Mutating an antibody against a PRD domain-containing protein

The target is a PRD domain-containing protein from Eubacteriales, possibly a single domain of it: MELTLRLDILRDAGQLSKENYNKIIQVINYFEEKRGVKLLEDNASMFITHLCSALGRIEENNLVNKLDDVVAQSLKENENYDEALKVAKDLEAVLGEIPDSELDFIVMHVCTLI

The starting antibody Fv and first reference, numbered sequentially along each chain: VH: QVQLQQSGTELKKPGASVKISCKATGYIYKYDSIEWIKQRPGHGLEWIGEINPSSGRTNYNENFKGKATFTANTSSNTVYMQLSSLTSEDSAVYYCARSRRRIQIDYWGQGTLVTVSA VL: DIVMTQSQKFMSTSVGDRVSVTCKASQNIINALAWYQEKPGQSPKTLIYSATSRASGVPDRFTGSASGTDFTLTITNVQSEDLAEYFCQQLFKDPDTFGGGTKLEIK

Backbone model:
């Protein structure tokens, strides 16, 4: 299944707003244009699905529990952590401010993409 | 190549309703939409909403909820817009248009003139 | 709702000129913007999508550009067939909204 087909399905099901659809498309473009990483269904389906859910929660001001402290410390030891954090900050230009409770989950996904 | 053929001009009295058809020839991607757009002289263009012609799923501009209703007939590849409780403010040209990949409208119907007068 | 403002309702030009039609969004729309041409007696035609991409079959003399929330349609070497009304649309957030239009005339 193509990654854009996943987004089409979510929008058709009423689970992804037009605004958030546009934001996710720009995230996909960011990785290809600025990082040389082509997001595909088999490498990014979980990341993209997570972003869709996170954007919905952010719009509703629904807090999630942040990443467990032990797992968050392990994440900071990942060899890609610093670069992934920079990517997550770059994505705020498209996504808007990422709440602290969402940031480590997004960084964790990004570590697997870079 | 897609073409959108709309039904002809309508003359209506206030309080009536009207149903405009938009028939697509050619392929429409399962998740693309048909948009409905109102044009009045001096008031510019207004987006009424959209319908997925394959699933029948609709999305309306809040300003047109209760005024416009979209339906689809998948066997004839046709979508419809019904306008209810017509007033002079509903006198306009109405376009259907295909929205491709959610980034552009790429084909427009020829327009349907609706005139509401006493 | 996102307001799209075309401050010039009318512009006059001559064949061969360069003209620019402007459109301003009331918020960031991350370049989810289209430009349309509507000639008298015809339905609209898409010229530009995604702020800068030309639609199929649109001549190179039509160029879209963006700076933040300011968007511009530029027509170089204006031809007599370019006499039309031009309007922008944001496709970022529902409801989609249009600019008020700019009528281009030849002196």

All structures and binding changes here are computed predictions, not experimental observations.

What does VL F92K do in CDR-L3? It is predicted to be severely damaging. In the reference, VL F92 rests against the target's E19, N22 and K23, while its backbone hydrogen-bonds to N22 and to the backbone of E19. The mutant cannot be placed reliably on the target, so its contacts are unknown. Lysine probably makes a poor substitute for a broad, uncharged ring on this helical surface.

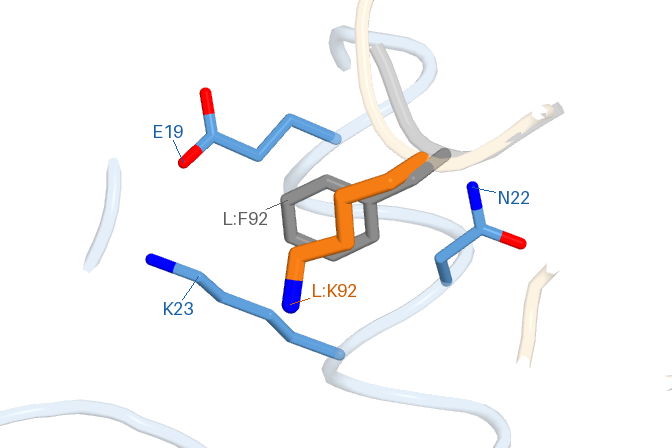
VL F92K, overlaid on the reference pose near target E19, N22 and K23, with the old side chain gray, the new one orange and target residues blue. Here and below, any dashes link polar atoms that lie close in one sampled model; a bond that most other predictions lack is treated as absent in the text.

How does VL I30M fare in CDR-L1? It is predicted to be tolerated, with about the same binding, and the reference stays. Isoleucine lies against the target's N22, K23 and Q26. The longer methionine keeps Q26 and reaches V94 in place of N22 and K23, which looks like an even trade.

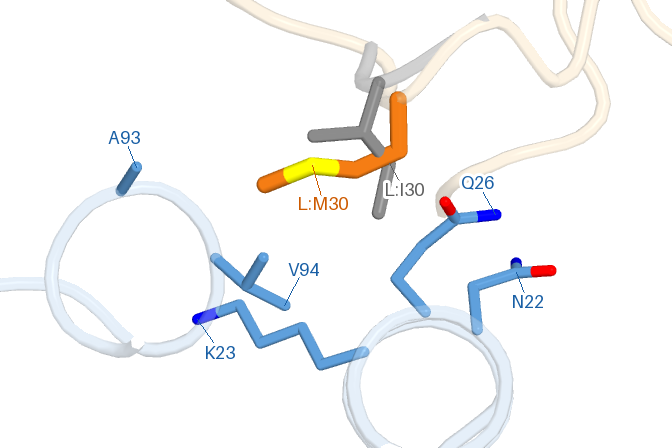
VL I30M with target N22, K23, Q26, A93 and V94.

What happens with VH Y29F in CDR-H1? The mutant is predicted to bind far more weakly. VH Y29 makes a hydrogen bond to the target's D8, and with phenylalanine no dependable binding position emerges. The two side chains differ only by a hydroxyl, which suggests that this bond is an important anchor.

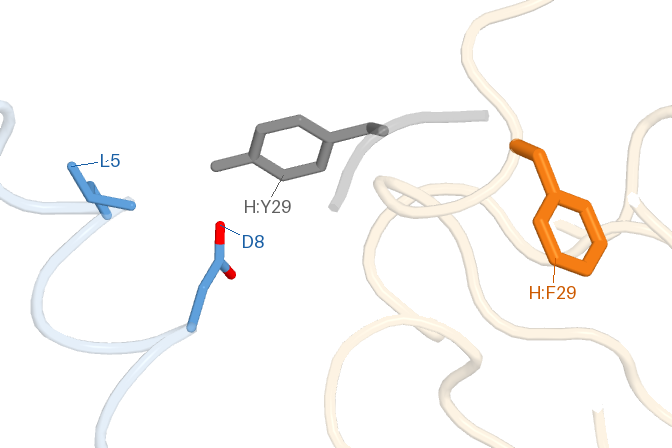
VH Y29F, overlaid on the reference pose near target L5 and D8.

And VL F92R? This mutation is predicted to be highly damaging. The phenylalanine's fit against the target's E19, N22 and K23 gives way to an uncertain complex. Arginine could in principle pair with E19, but it would also bring positive charge near K23, and it apparently cannot replace the ring's nonpolar surface.

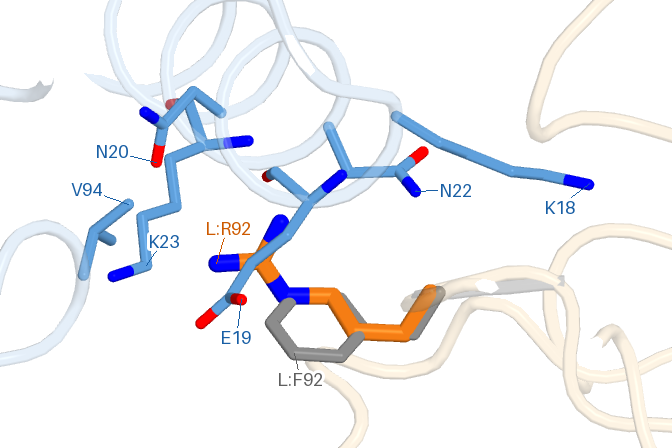
VL F92R, overlaid on the reference pose near target K18, E19, N20, N22, K23 and V94.

What comes of reversing a charge in CDR-H3 with VH R102D? Predicted binding is essentially unchanged, so the mutation is not kept. The arginine leans on the target's Y21, whereas aspartate forms a salt bridge with the target's R11. However, VH R57 now sits close to the like charge of R11. That repulsion and the lost Y21 contact may cancel the benefit of the bridge.

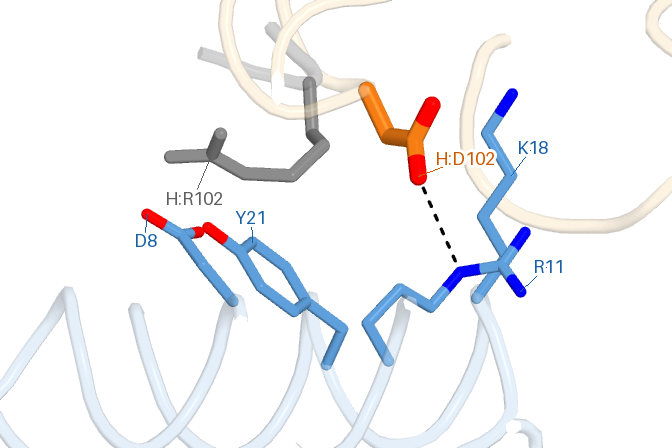
VH R102D with target D8, R11, K18 and Y21.

What is the effect of VL F92G? The mutant is predicted to bind much more weakly, and its placement on the target is unresolved. Glycine could still make backbone hydrogen bonds, but it has no side chain to cover the target's E19, N22 and K23, and it may loosen the loop. Unwanted charge therefore cannot be the whole story at this position.

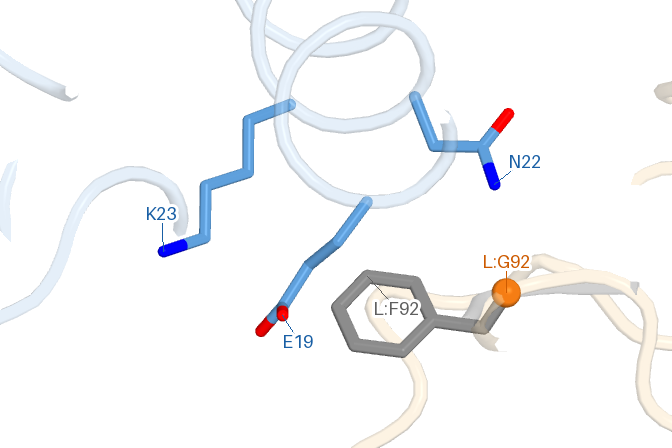
VL F92G with target E19, N22 and K23.

How about VH S55G in CDR-H2? It is predicted to be tolerated, with no real gain, and the reference is unchanged. The serine only grazes the target's D12, and glycine makes no lasting contact. In this reference there seems to be little to lose.

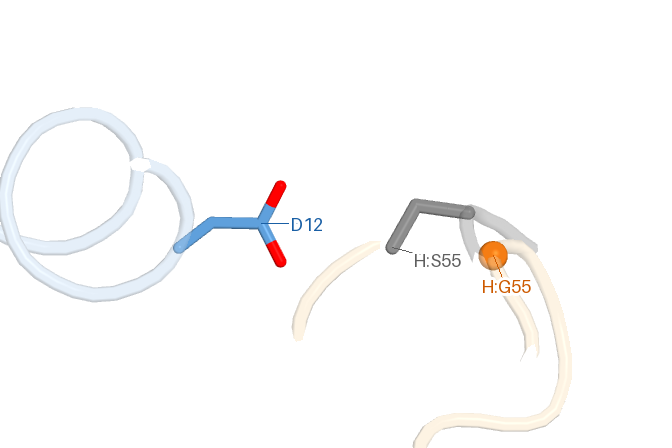
VH S55G with target D12.

What does VH S33Y do in CDR-H1? It is predicted to be advantageous and becomes the new reference. Serine has no consistent contact with the target, but tyrosine reaches far enough to hydrogen-bond to D12. VH S55 now bonds to D12 as well. A carboxylate can accept hydrogen bonds from several directions, and surrounding it more fully is a plausible source of the gain.

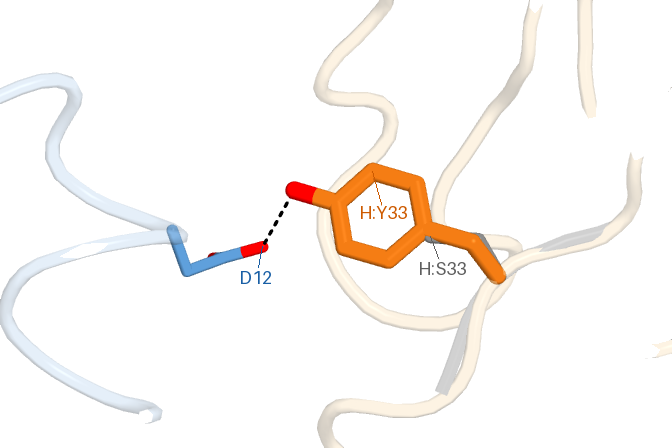
VH S33Y with target D12.

What happens when CDR-L3 takes VL F92Y + K93G? The pair is predicted to be very damaging. In the reference, VL F92 covers the target's E19, N22 and K23, and VL K93 lies along E19 and forms a salt bridge with it. The mutant has no trustworthy bound structure. Glycine rules out that bridge and tyrosine adds a hydroxyl to the ring, but their effects cannot be separated.

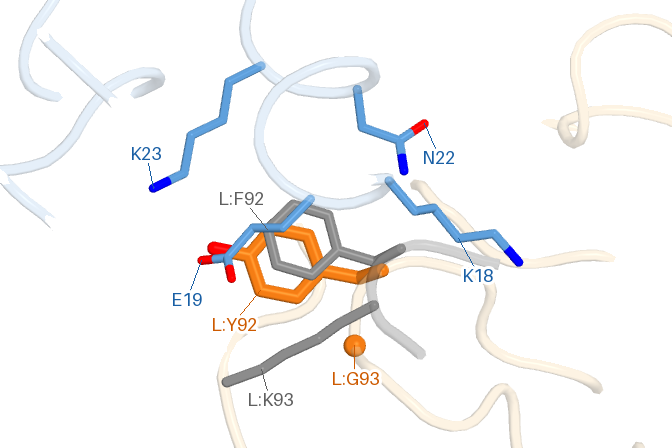
VL F92Y + K93G, overlaid on the reference pose near target K18, E19, N22 and K23.

How does VL D96Q, in the same loop, turn out? Far weaker binding is predicted. The aspartate forms a salt bridge with the target's K18, and with glutamine the model no longer settles on a complex. Glutamine is polar but neutral and longer, so a well-placed negative charge seems to be what matters.

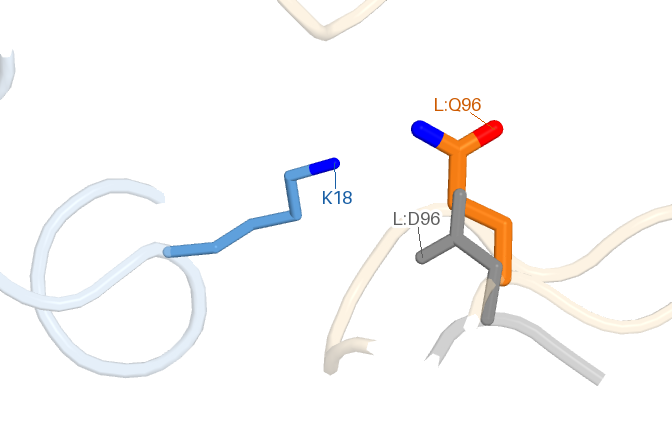
VL D96Q with target K18.

What about VH Y29F + Y33D in CDR-H1? This mutant is predicted to bind much more weakly, and its orientation is uncertain. The tyrosines it replaces hydrogen-bond to the target's D8 and D12, respectively. Aspartate might also repel D12, but VH Y29F was already severely damaging alone in the earlier prediction, so the share due to VH Y33D is unknown.

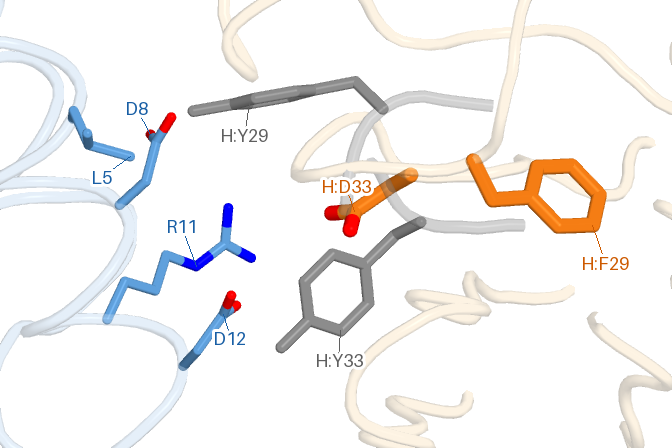
VH Y29F + Y33D with target L5, D8, R11 and D12.

What follows from VH N52L in CDR-H2? It is predicted to be strongly damaging. Asparagine hydrogen-bonds to the target's D12, while the leucine mutant yields no reliable arrangement. Leucine is similar in size but its side chain cannot donate a hydrogen bond, so it would probably crowd the charged D12 without satisfying it.

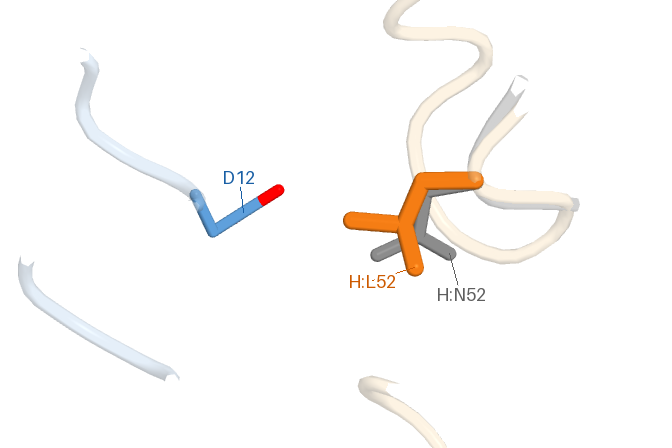
VH N52L with target D12.

How does VL F92I compare with the reference? It is predicted to bind more weakly, though the drop is smaller than with lysine, arginine or glycine. Isoleucine keeps the backbone bond to the target's E19 and still touches E19 and N22, but loses K23 and the hydrogen bond to N22. Elsewhere, the salt bridge from VL K93 to E19 disappears, as do the contacts of VL D94 with K18 and VH R102 with R11, while VH R101 picks up D8. Nonpolar bulk seems to do part of the job, with the flat ring better at holding the surrounding interface in place.

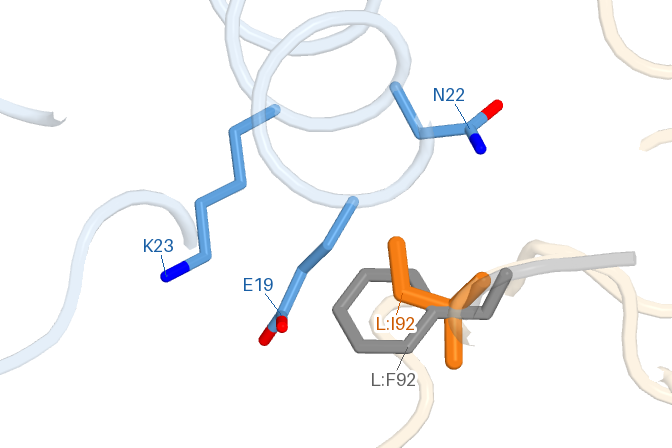
VL F92I with target E19, N22 and K23.

What does VH R102M bring to CDR-H3? The mutant is predicted to bind more tightly and takes over as the reference. In the outgoing reference, the arginine presses against the target's R11, putting positive charges together. Methionine nestles against R11, K18 and Y21, and VH Y33 gains contact with R11 too. It likely removes the repulsion while fitting the ring of Y21 and the hydrocarbon stems of the basic residues. Since aspartate made little difference in the earlier background, packing may count for more here than charge.

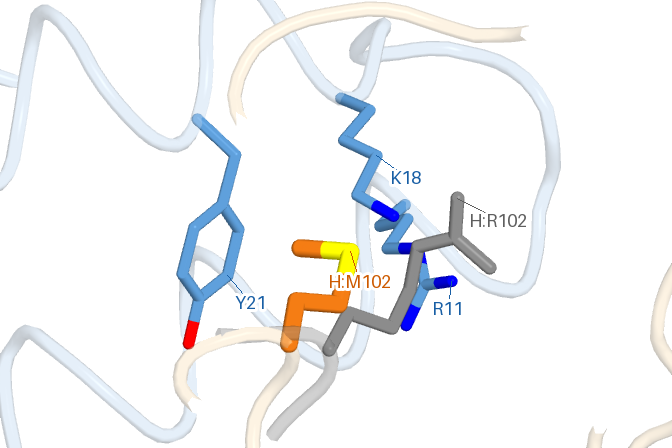
VH R102M with target R11, K18 and Y21.

What is the result of VL A32N + F92E, spanning CDR-L1 and CDR-L3? It is predicted to be heavily damaging. VL residue 32 only brushes the target's N22, before and after. Glutamate at VL 92 keeps the backbone hydrogen bonds but loses the ring's packing and brings negative charge close to the target's E19. VL I30 also loses touch with N22 and K23. The contacts point toward VL F92E, although neither mutation is tested alone.

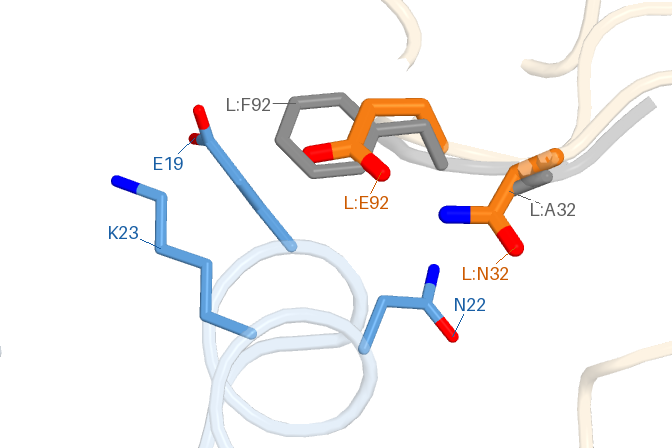
VL A32N + F92E with target E19, N22 and K23.

How does VH S99T + VL I30L fare? The combination is predicted to be advantageous, and both mutations enter the reference. Neither serine nor threonine at VH 99, in CDR-H3, has a persistent target contact. Leucine at VL 30 keeps the target's K23 and Q26 but gives up N22, and VL F92 loses its contact with K23. These contacts do not explain the gain, and neither mutation can be credited on its own.

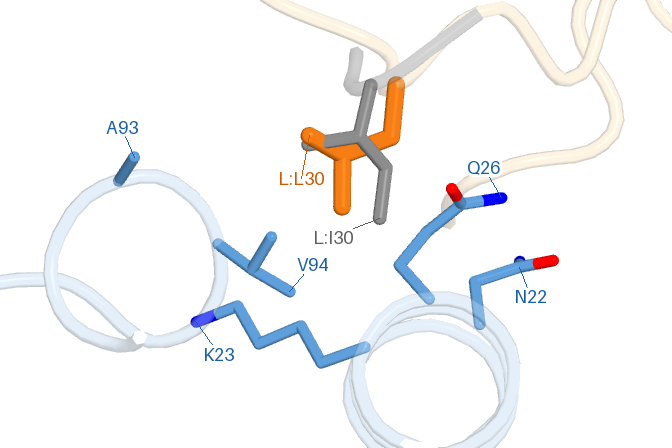
VL I30L with target N22, K23, Q26, A93 and V94.

And what does VL L30V do? It is predicted to bind more weakly, so leucine stays. Valine touches the target's N22 and Q26 instead of K23 and Q26, and its backbone hydrogen-bonds to Q26, while VL F92 regains K23. The contacts offer no clear reason for the loss, though valine may simply be too short to fill the space as isoleucine, methionine and leucine do.

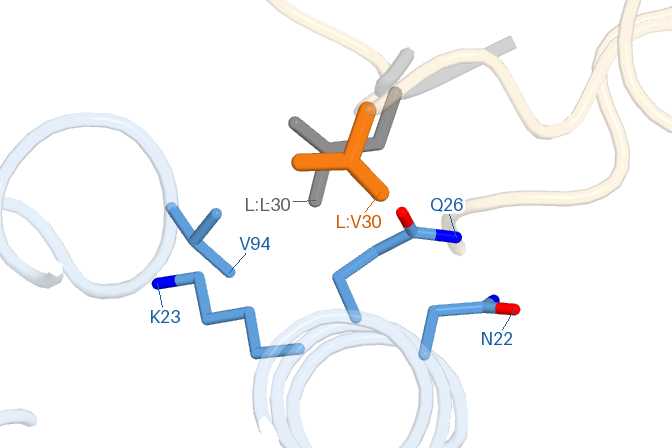
VL L30V with target N22, K23, Q26 and V94.

The best design overall carries VH S33Y + VH S99T + VH R102M + VL I30L. It has a confidently modelled interface and is predicted to bind far more tightly than the starting antibody.

Its sequence is: VH: QVQLQQSGTELKKPGASVKISCKATGYIYKYDYIEWIKQRPGHGLEWIGEINPSSGRTNYNENFKGKATFTANTSSNTVYMQLSSLTSEDSAVYYCARTRRMIQIDYWGQGTLVTVSA VL: DIVMTQSQKFMSTSVGDRVSVTCKASQNILNALAWYQEKPGQSPKTLIYSATSRASGVPDRFTGSASGTDFTLTITNVQSEDLAEYFCQQLFKDPDTFGGGTKLEIK

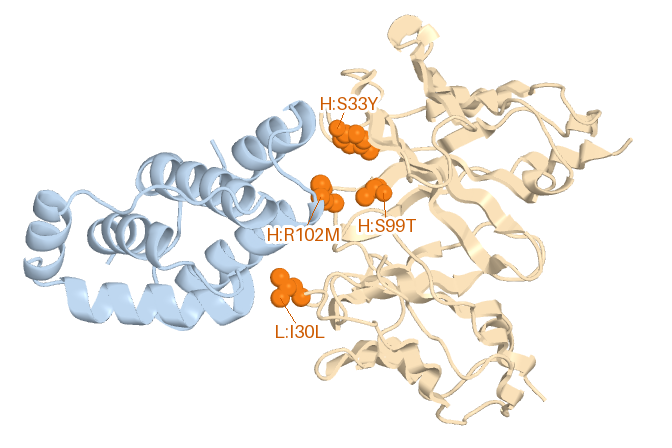
The whole final complex, with the target pale blue, the antibody pale orange and side chains that differ from the start as orange spheres.

The predictions favor a binder that meets the target's D8 and D12 with hydrogen-bond donors: VH Y29 for D8, and VH Y33 and N52 for D12, supported by VH S55 and R57. VH Y31, never varied here, lies across L5, D8, I9 and D12. The target's charges are also met by salt bridges, from VH E50 to R11, VL D94 and D96 to K18, and VL K93 to E19. Of these, only VL D96 is mutated alone, and it appears to need its charge.

For packing, the predictions favor phenylalanine at VL 92 against E19 and N22, a flexible nonpolar methionine at VH 102 among R11, K18 and Y21, and a hydrophobic side chain larger than valine at VL 30 near Q26, with leucine kept alongside VH T99. They argue against removing the donors at VH 29 and 52, neutralizing VL 96, or replacing the VL 92 ring with anything charged or smaller.